# Antibody Fv variants against a Vulcanisaeta KaiB domain-containing protein

The starting design was an antibody Fv that sat with both chains against its target, a KaiB domain-containing protein from Vulcanisaeta. All structures and changes in binding were predictions, not measurements. Numbering runs sequentially along each chain, without an antibody scheme.

Target: MAKIMIIITSKWDYLKDQLDALCTQVLKAGINCEIKSYDEPEAMKFIIRYGINNGMVRIPQIYIIDNDKVRQVKYRVTNDLKLVIDDFNNPNQ

Starting design: VH: QVQLVQSGAEVKKPGASVKVSCKASGYIFLTYVMNWVRQAPRQGLEWMGMINPYKGRTRYAQKFKDRVTMTRDTSTSTVYMELSSLRSEDTAVYYCARNAFFNSEDNSSYWGQGTLVTVSS VL: DIVMTQTPLSLSVTPGQPASISCRSSESSDHSDLRPLLYWYLHKPGQPPQLLIYLLSYRASGVPDRFSGSGSGTDFTLKISRVEAEDVGVYYCMQNLEDRFTFGGGTKVEIK

Modelled complex:
Amino acid sequence: MAKIMIIITSKWDYLKDQLDALCTQVLKAGINCEIKSYDEPEAMKFIIRYGINNGMVRIPQIYIIDNDKVRQVKYRVTNDLKLVIDDFNNPNQ
Amino acid sequence: QVQLVQSGAEVKKPGASVKVSCKASGYIFLTYVMNWVRQAPRQGLEWMGMINPYKGRTRYAQKFKDRVTMTRDTSTSTVYMELSSLRSEDTAVYYCARNAFFNSEDNSSYWGQGTLVTVSS
Amino acid sequence: DIVMTQTPLSLSVTPGQPASISCRSSESSDHSDLRPLLYWYLHKPGQPPQLLIYLLSYRASGVPDRFSGSGSGTDFTLKISRVEAEDVGVYYCMQNLEDRFTFGGGTKVEIK
């Protein structure tokens, strides 16, 4: 499998249901998707390696792994708390 | 700026219940978990549990699981902690705290001013 | 339940000298690589607790570099390379394991 999405979240994340829905949509599009809790060993290794910014850790964190390349997917949250993925559908932007 | 303002001190008899409130302001209430921590006189900090205000989901420390209830009112941005079947050992200052664990640009934890609950016969 | 045991219970330090505080988790060593969720707090009189160290060894914003955290398995250490008067208070370790938060018993640090 050349492409997999990794979503690192918490069952306490207010976005959890929307992240589950995103993973379902990505699977329907033929891309593997895994949801991990932040306190799982593999997830914590991702956070330590890629997910600390200026001494801060934010969740959720979304990654795409494509042939050993790891890219963090940017997202934003609207005022009504809706998750919006800015870069997922535009790999060249 | 973030503020957590708690209800006032309470005096209770053994066997009663107490309900402490914590009103949040200065941030989006639904986006952070709220913790409850207590400190008995000359004792350390003790975590009691937490509530996610978005869905009201809770997690309680095992010690308190049968006696504590945490709720929230999203219309007033307020969380509540109710401790039942009070004993003298429950005399403590009770704090609400917004955890800085997974946080935006804010590295400090925010704590309410504390609520003294005294349980005496 | 997990128990976090801190030693010493109190520590009296000459200003400018180093200090070391230990914290031990009662959880089995079979899960030693699952322990990065370890935190240190300082509780000064009349102030709310202050986060010093998160994720075992990362300093919170505004925390001086004289504070450092380390550890592995069930054994964790907070070091203060040079204790200053503003460092007095009670230090707590805290572990997040399986969405449970457990504080250690505290270590009181005083200046001689």
């Amino acid at each position: 499998m050349a492409k997999i999405m990794i979503i690192i979240t918490s069952k306490w994340d207010y976005l959890k249901d929307q992240l589950d829905a995103l993973c379902t949509q990505v699977l329907k599009a033929g891309i593997n998707c895994e949801i991990k809790s932040y306190d799982e060993p593999e997830a914590m290794k991702f956070i330590i390696r890629y997910g600390i910014n200026n001494g801060m850790v934010r969740i959720p964190q979304i990654y795409i792994i494509d042939n050993d390349k790891v890219r963090q997917v940017k997202y934003r949250v609207t005022n009504d708390l809706k998750l919006v993925i800015d870069d997922f559908n535009n790999p060249n932007q | 700026q973030v503020q957590l303002v708690q209800s006032g001190a309470e005096v209770k008899k053994p066997g009663a219940s107490v309900k402490v409130s914590c009103k949040a302001s200065g941030y989006i209430f639904l986006t952070y978990v709220m913790n409850w921590v207590r400190q008995a006189p000359r004792q350390g900090l003790e975590w009691m549990g937490m509530i996610n205000p978005y869905k009201g989901r809770t997690r309680y420390a095992q010690k308190f699981k049968d006696r504590v209830t945490m709720t929230r009112d999203t219309s007033t941005s307020t969380v509540y902690m109710e401790l039942s079947s009070l004993r003298s050992e429950d005399t403590a200052v009770y704090y609400c705290a917004r955890n800085a664990f997974f946080n935006s640009e804010d590295n400090s934890s925010y704590w309410g001013q504390g609520t003294l609950v005294t349980v005496s016969s | 339940d997990i128990v976090m045991t801190q030693t010493p219970l109190s520590l009296s330090v000459t200003p400018g000298q180093p200090a070391s505080i230990s914290c031990r988790s009662s959880e089995s060593s079979d899960h030693s690589d699952l322990r990065p969720l370890l935190y240190w707090y300082l509780h000064k009189p009349g102030q709310p607790p202050q986060l010093l160290i998160y994720l075992l060894s990362y300093r919170a914003s505004g925390v001086p570099d004289r504070f450092s955290g380390s550890g592995s398995g069930t054994d964790f250490t907070l070091k203060i390379s040079r204790v200053e008067a503003e460092d007095v208070g009670v230090y707590y370790c805290m572990q997040n394991l399986e969405d449970r938060f457990t504080f250690g018993g505290g270590t009181k640090v005083e200046i001689k």

Heavy-chain Val33, Met50, Asn52, Arg57 and Arg59 gathered around target Trp12, together with light-chain Asp99. CDR-H3 reached target Tyr38 and the loop around Arg58, while CDR-L1 lay against the target helix carrying Met44 and Ile48. Each round was made from and compared with the parent, the best design up to then.

Round 1. With light-chain P36D, predicted affinity fell. The CDR-L1 proline had rested on target Met44 and Ile48, whereas aspartate kept no steady contact. A carboxylate probably suited this nonpolar helix face poorly.

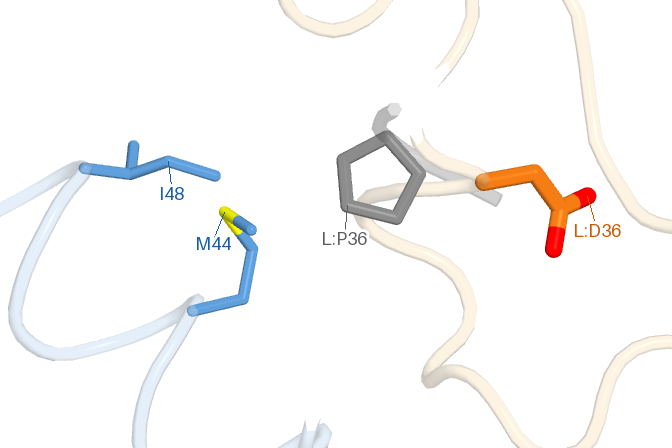
Light-chain P36D is shown with target Met44 and Ile48, the old side chain gray, the new one orange and the target residues blue. Only one of the repeated predictions is pictured each time, with dashes for its possible hydrogen bonds; the text goes by what most predictions agree on, which may be fewer bonds.

Round 2. Heavy-chain V33W brought a large predicted loss. The CDR-H1 valine had packed against target Trp12, and the variant could not be placed with confidence. An indole was probably too bulky for this crowded spot.

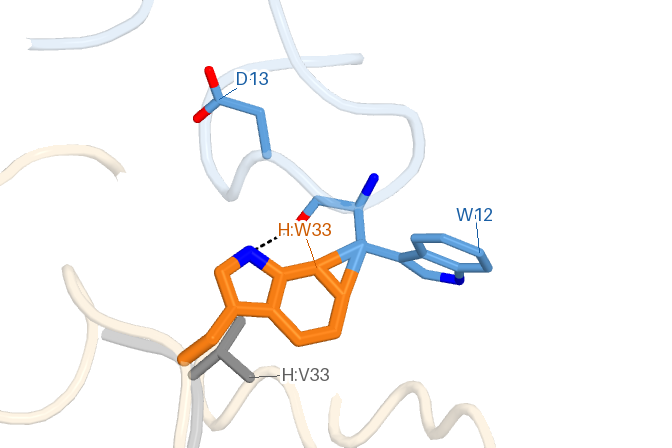
Heavy-chain V33W is shown with target Trp12 and Asp13.

Round 3. Heavy-chain R57F with light-chain N96Y left predicted affinity about level. Phenylalanine stayed on target Trp12 and removed a positive charge near target Lys11, but lost arginine's hydrogen bond to that lysine's backbone. In CDR-L3, tyrosine traded a hydrogen bond to target Tyr38 for packing. Gains and losses may have cancelled.

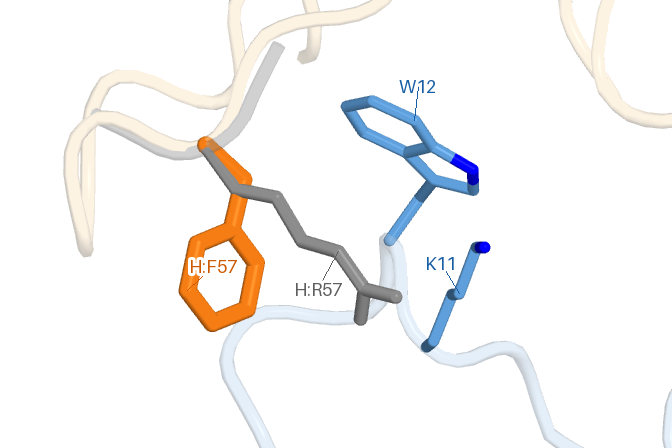
Heavy-chain R57F appears beside target Lys11 and Trp12.

Round 4. When heavy-chain Y54K and A100L were combined, predicted affinity decreased. The CDR-H2 tyrosine had lain against target Tyr14 and Leu81, while the CDR-H3 alanine had no lasting contact. Losing the ring may have mattered, but no reliable pose emerged, and this round could not separate the substitutions.

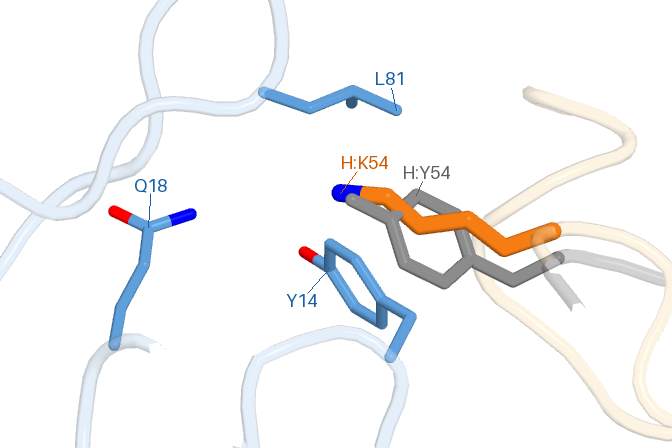
Heavy-chain Y54K is drawn with target Tyr14, Gln18 and Leu81.

Round 5. After heavy-chain M50W, predicted affinity fell sharply. The CDR-H2 methionine had touched target Trp12, and the variant's placement was uncertain. A rigid ring likely could not fit where the flexible chain had.

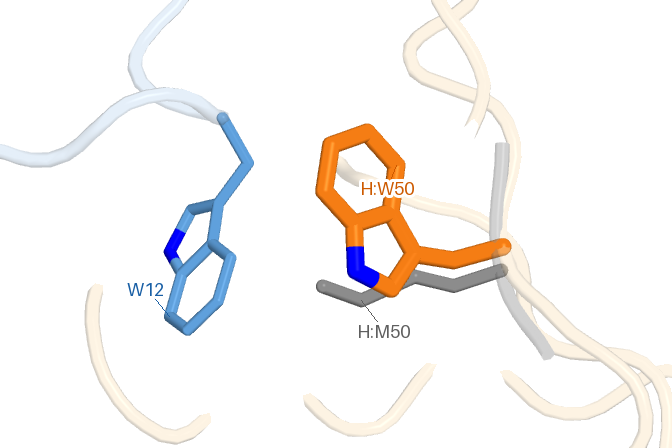
Heavy-chain M50W is shown with target Trp12.

Round 6. Heavy-chain N52Q gave a predicted gain and was carried forward. Like asparagine, glutamine in this CDR-H2 position packed against target Trp12 and hydrogen-bonded to its backbone. Heavy-chain Thr31 also gained contact with target Leu81. The extra methylene may have let the same hydrogen bond form with an easier fit.

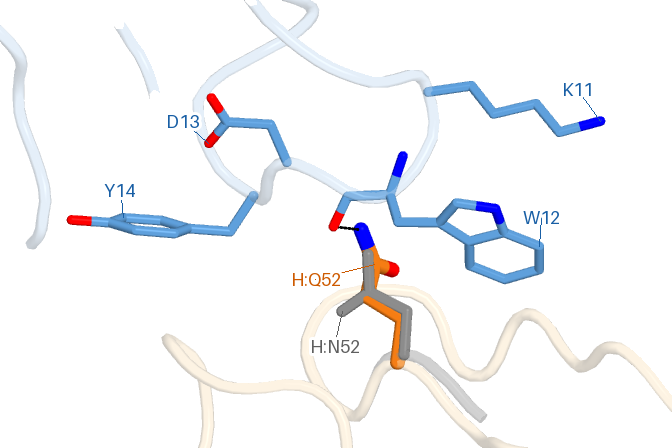
Heavy-chain N52Q appears with target Lys11, Trp12, Asp13 and Tyr14.

Round 7. Heavy-chain F102M made little difference to predicted affinity. In this parent the CDR-H3 phenylalanine lay on target Ser10 and Trp12, while methionine reached target Tyr38, Val57 and Ile59 instead. Another sizeable nonpolar side chain apparently served about as well.

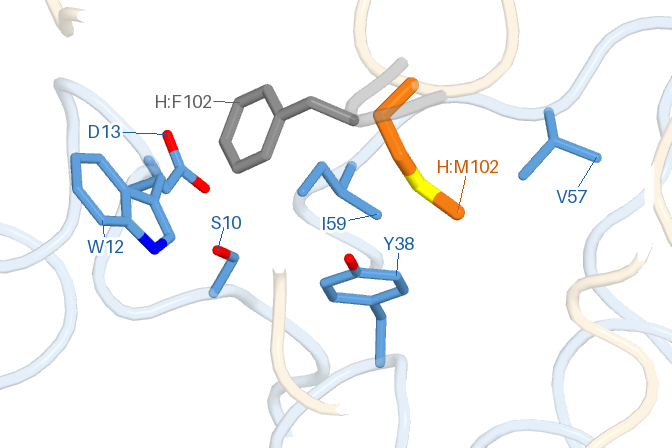
Heavy-chain F102M is drawn among target Ser10, Trp12, Tyr38, Val57 and Ile59.

Round 8. With heavy-chain A100L alone, predicted affinity rose, and the variant became the parent. Neither residue made steady target contact, but heavy-chain Val33 picked up packing against target Trp12. Leucine may have acted indirectly by bracing CDR-H3. This pointed to Y54K as the likelier cause of the loss in round 4.

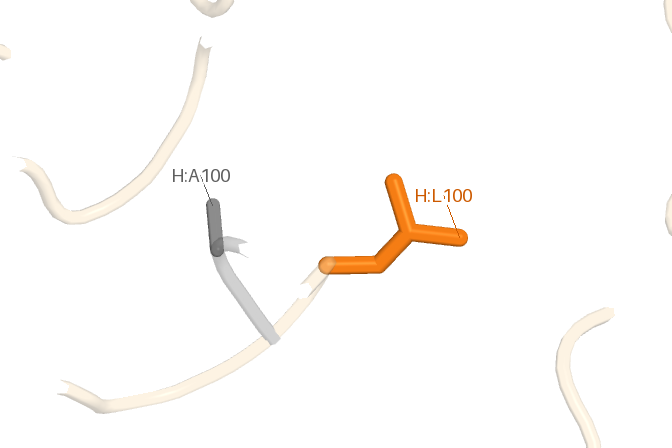
Heavy-chain A100L is shown with no target residue near enough to draw.

Round 9. Heavy-chain T58S with light-chain L37N held predicted affinity roughly steady. Both threonine and serine only grazed target Trp12. In CDR-L1, asparagine kept leucine's contact with target Met44 but lost Tyr38 and Asp39. Other binder residues made new contacts with those two, perhaps compensating.

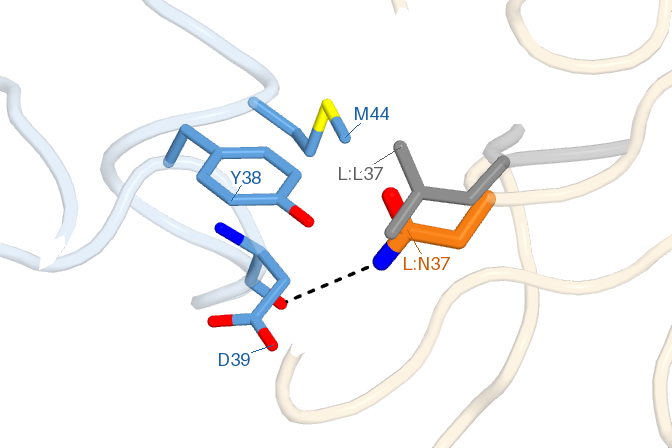
Light-chain L37N appears with target Tyr38, Asp39 and Met44.

Round 10. Light-chain P36F produced no clear predicted gain or loss. Phenylalanine covered target Met44 and Ile48 as proline had, suggesting that this patch tolerated nonpolar bulk better than charge. Elsewhere, a backbone hydrogen bond formed between light-chain Glu98 and target Asp39, while heavy-chain Glu105 lost its salt bridge to target Arg58.

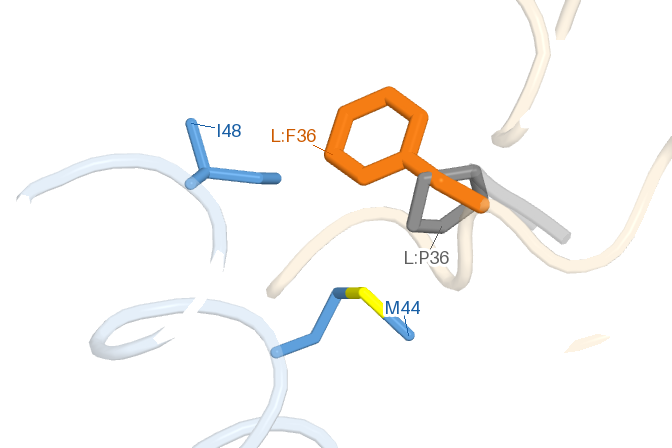
Light-chain P36F is shown with target Met44 and Ile48.

Round 11. Heavy-chain Y54R decreased predicted affinity. Arginine kept tyrosine's contact with target Tyr14, hydrogen-bonded to its backbone and reached target Leu81. However, heavy-chain Gln52 and Arg57 lost their hydrogen bonds to the target backbone at Trp12 and Lys11. That disturbance of CDR-H2 probably outweighed the new contacts.

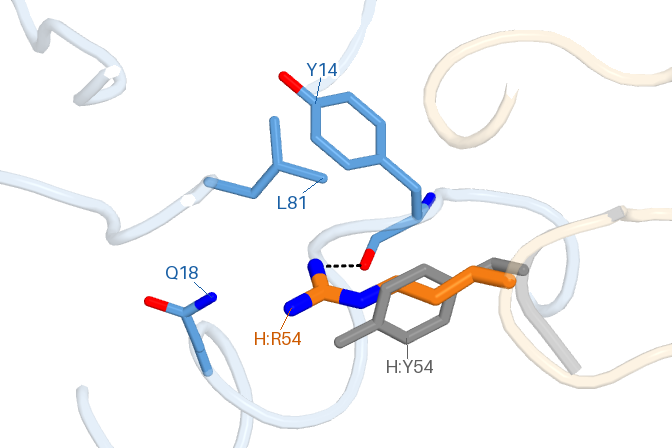
Heavy-chain Y54R is drawn with target Tyr14, Gln18 and Leu81.

Round 12. Heavy-chain Y32H with light-chain E98K increased predicted affinity, and both were kept. The CDR-H1 position had no steady contact before or after, and the CDR-L3 position only brushed target Asp39. Lysine there may have eased charge repulsion, though neither substitution was tested alone. Light-chain Arg35 also gained contact with target Ile48, while light-chain Pro36 left target Met44.

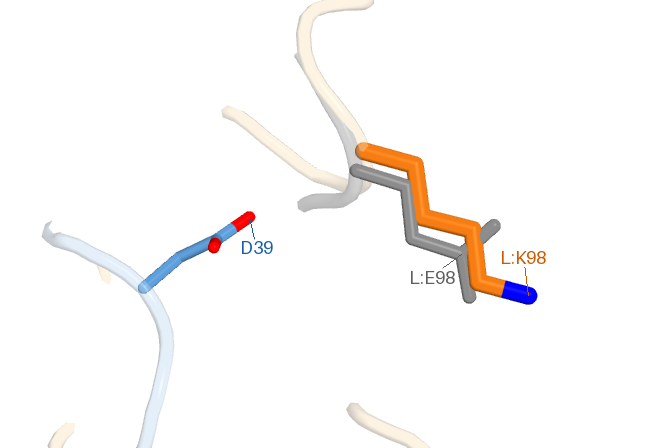
Light-chain E98K appears beside target Asp39.

Round 13. With heavy-chain N103Y, predicted affinity stayed much the same. The CDR-H3 asparagine had skimmed target Val57, Arg58 and Ile59. Tyrosine packed against target Ser10 and Ile59 and hydrogen-bonded to the serine. The contacts did not explain why this brought no benefit.

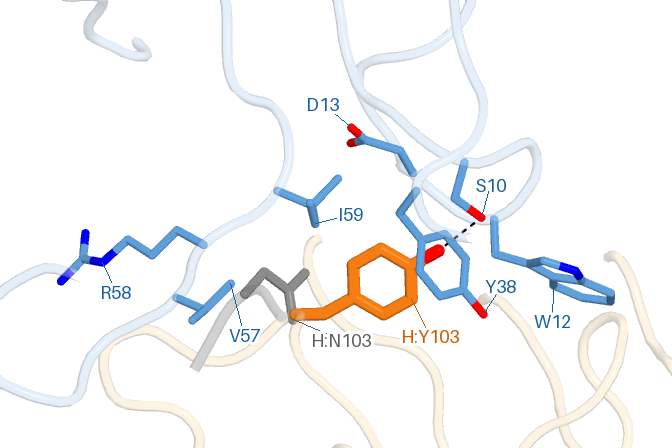
Heavy-chain N103Y is shown among target Ser10, Trp12, Tyr38, Val57, Arg58 and Ile59.

Round 14. Pairing heavy-chain Y54K with light-chain P36N led to a predicted loss. Lysine stayed on target Tyr14 and hydrogen-bonded to its backbone, but gave up target Leu81. Asparagine touched target Met44, while light-chain Arg35 came off target Ile48. Either substitution could have contributed, although the result matched earlier replacements of this tyrosine.

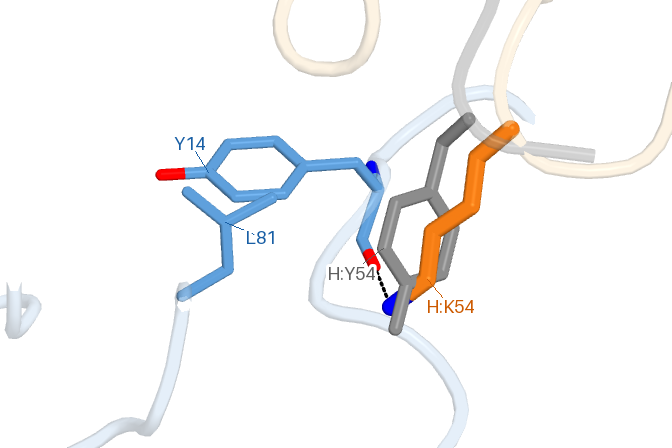
Heavy-chain Y54K appears with target Tyr14 and Leu81.

Round 15. Under heavy-chain R57N and F102E, predicted affinity fell steeply. Asparagine preserved arginine's contact with target Trp12. The phenylalanine in this parent had nestled among target Tyr38, Met44, Ile47, Val57 and Ile59, whereas glutamate scarcely reached Val57. Putting a charge at this hydrophobic patch was the likelier cause, though it was not isolated.

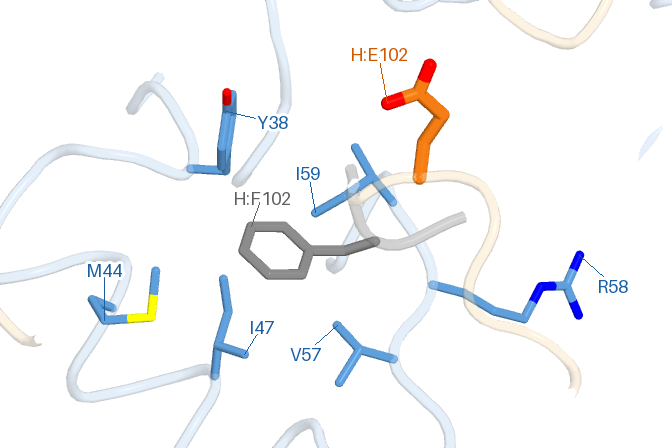
Heavy-chain F102E is drawn with target Tyr38, Met44, Ile47, Val57 and Ile59.

Round 16. Heavy-chain L30I and light-chain R35Y together decreased predicted affinity. Isoleucine in CDR-H1 still met target Leu81, and tyrosine in CDR-L1 still met target Ile48. These unchanged contacts left the loss unexplained.

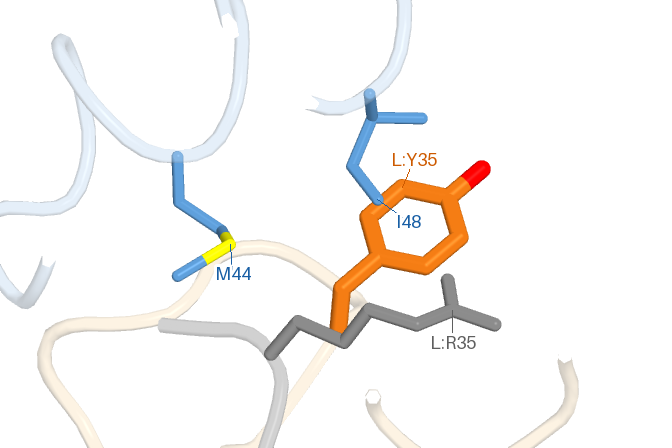
Light-chain R35Y is shown with target Met44 and Ile48.

Round 17. Heavy-chain R59Y plus D106S gave a predicted loss. Tyrosine in CDR-H2 remained on target Trp12 and removed a like charge near target Lys11. Serine in CDR-H3, like aspartate, hardly touched target Met56. Light-chain Asp99 lost its packing against target Trp12, a possible cause that could not be traced to either substitution.

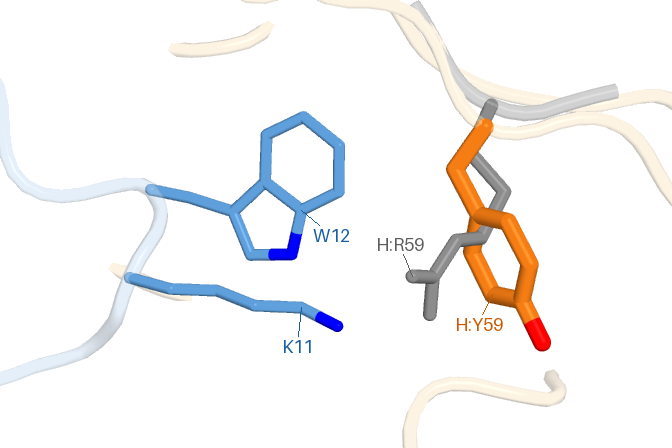
Heavy-chain R59Y appears beside target Lys11 and Trp12.

Round 18. With light-chain D99E, predicted affinity fell. The CDR-L3 aspartate had hydrogen-bonded to target Trp12 and Tyr38. Glutamate bonded to target Ser10 and Trp12 and merely packed against Tyr38. Both sat near the negative charge of target Asp39, so length probably made the difference.

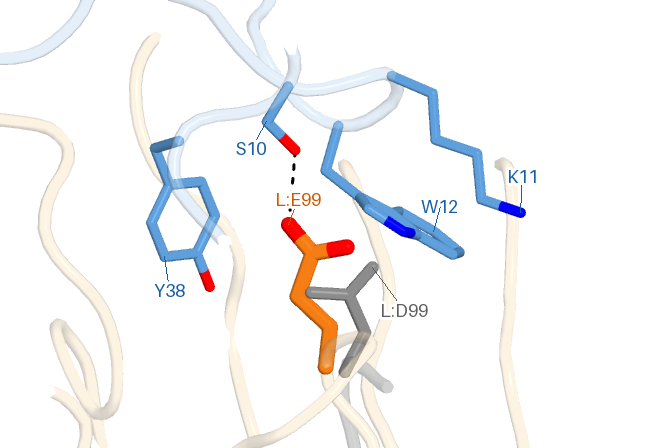
Light-chain D99E is drawn with target Ser10, Lys11, Trp12 and Tyr38.

The best design came from round 12 and carried heavy-chain Y32H, N52Q and A100L with light-chain E98K. It showed a large predicted gain over the start, and its interface was modelled with confidence.

Final design: VH: QVQLVQSGAEVKKPGASVKVSCKASGYIFLTHVMNWVRQAPRQGLEWMGMIQPYKGRTRYAQKFKDRVTMTRDTSTSTVYMELSSLRSEDTAVYYCARNLFFNSEDNSSYWGQGTLVTVSS VL: DIVMTQTPLSLSVTPGQPASISCRSSESSDHSDLRPLLYWYLHKPGQPPQLLIYLLSYRASGVPDRFSGSGSGTDFTLKISRVEAEDVGVYYCMQNLKDRFTFGGGTKVEIK

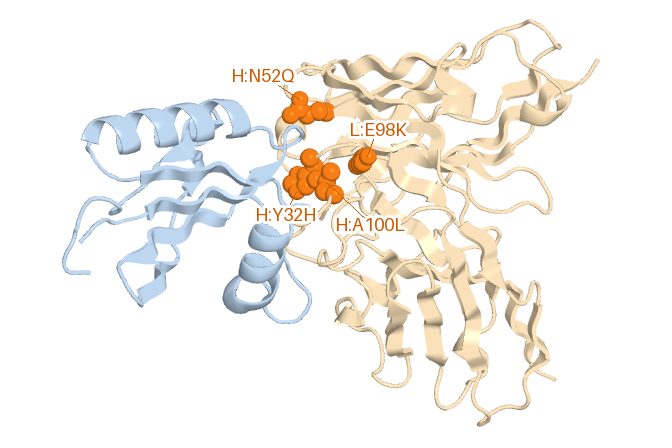
The whole final complex is shown with the target pale blue, the binder pale orange and the side chains that differ from the start as orange spheres.

The predictions favored a binder that enclosed target Trp12 without crowding it: compact valine at heavy-chain 33, flexible methionine at heavy-chain 50, and glutamine at heavy-chain 52 to bond to the target backbone. They preferred the short aspartate at light-chain 99, bridging target Trp12 and Tyr38, and tyrosine at heavy-chain 54, over target Tyr14 and Leu81. A large nonpolar side chain suited heavy-chain 102, at the patch around target Ile59. Outside the main contacts, they favored heavy-chain Leu100 and the pairing of heavy-chain His32 with light-chain Lys98.

They disfavored tryptophan at heavy-chain 33 or 50, a basic residue at heavy-chain 54, a longer acid at light-chain 99, and an acid facing nonpolar target surface at light-chain 36 or, probably, heavy-chain 102.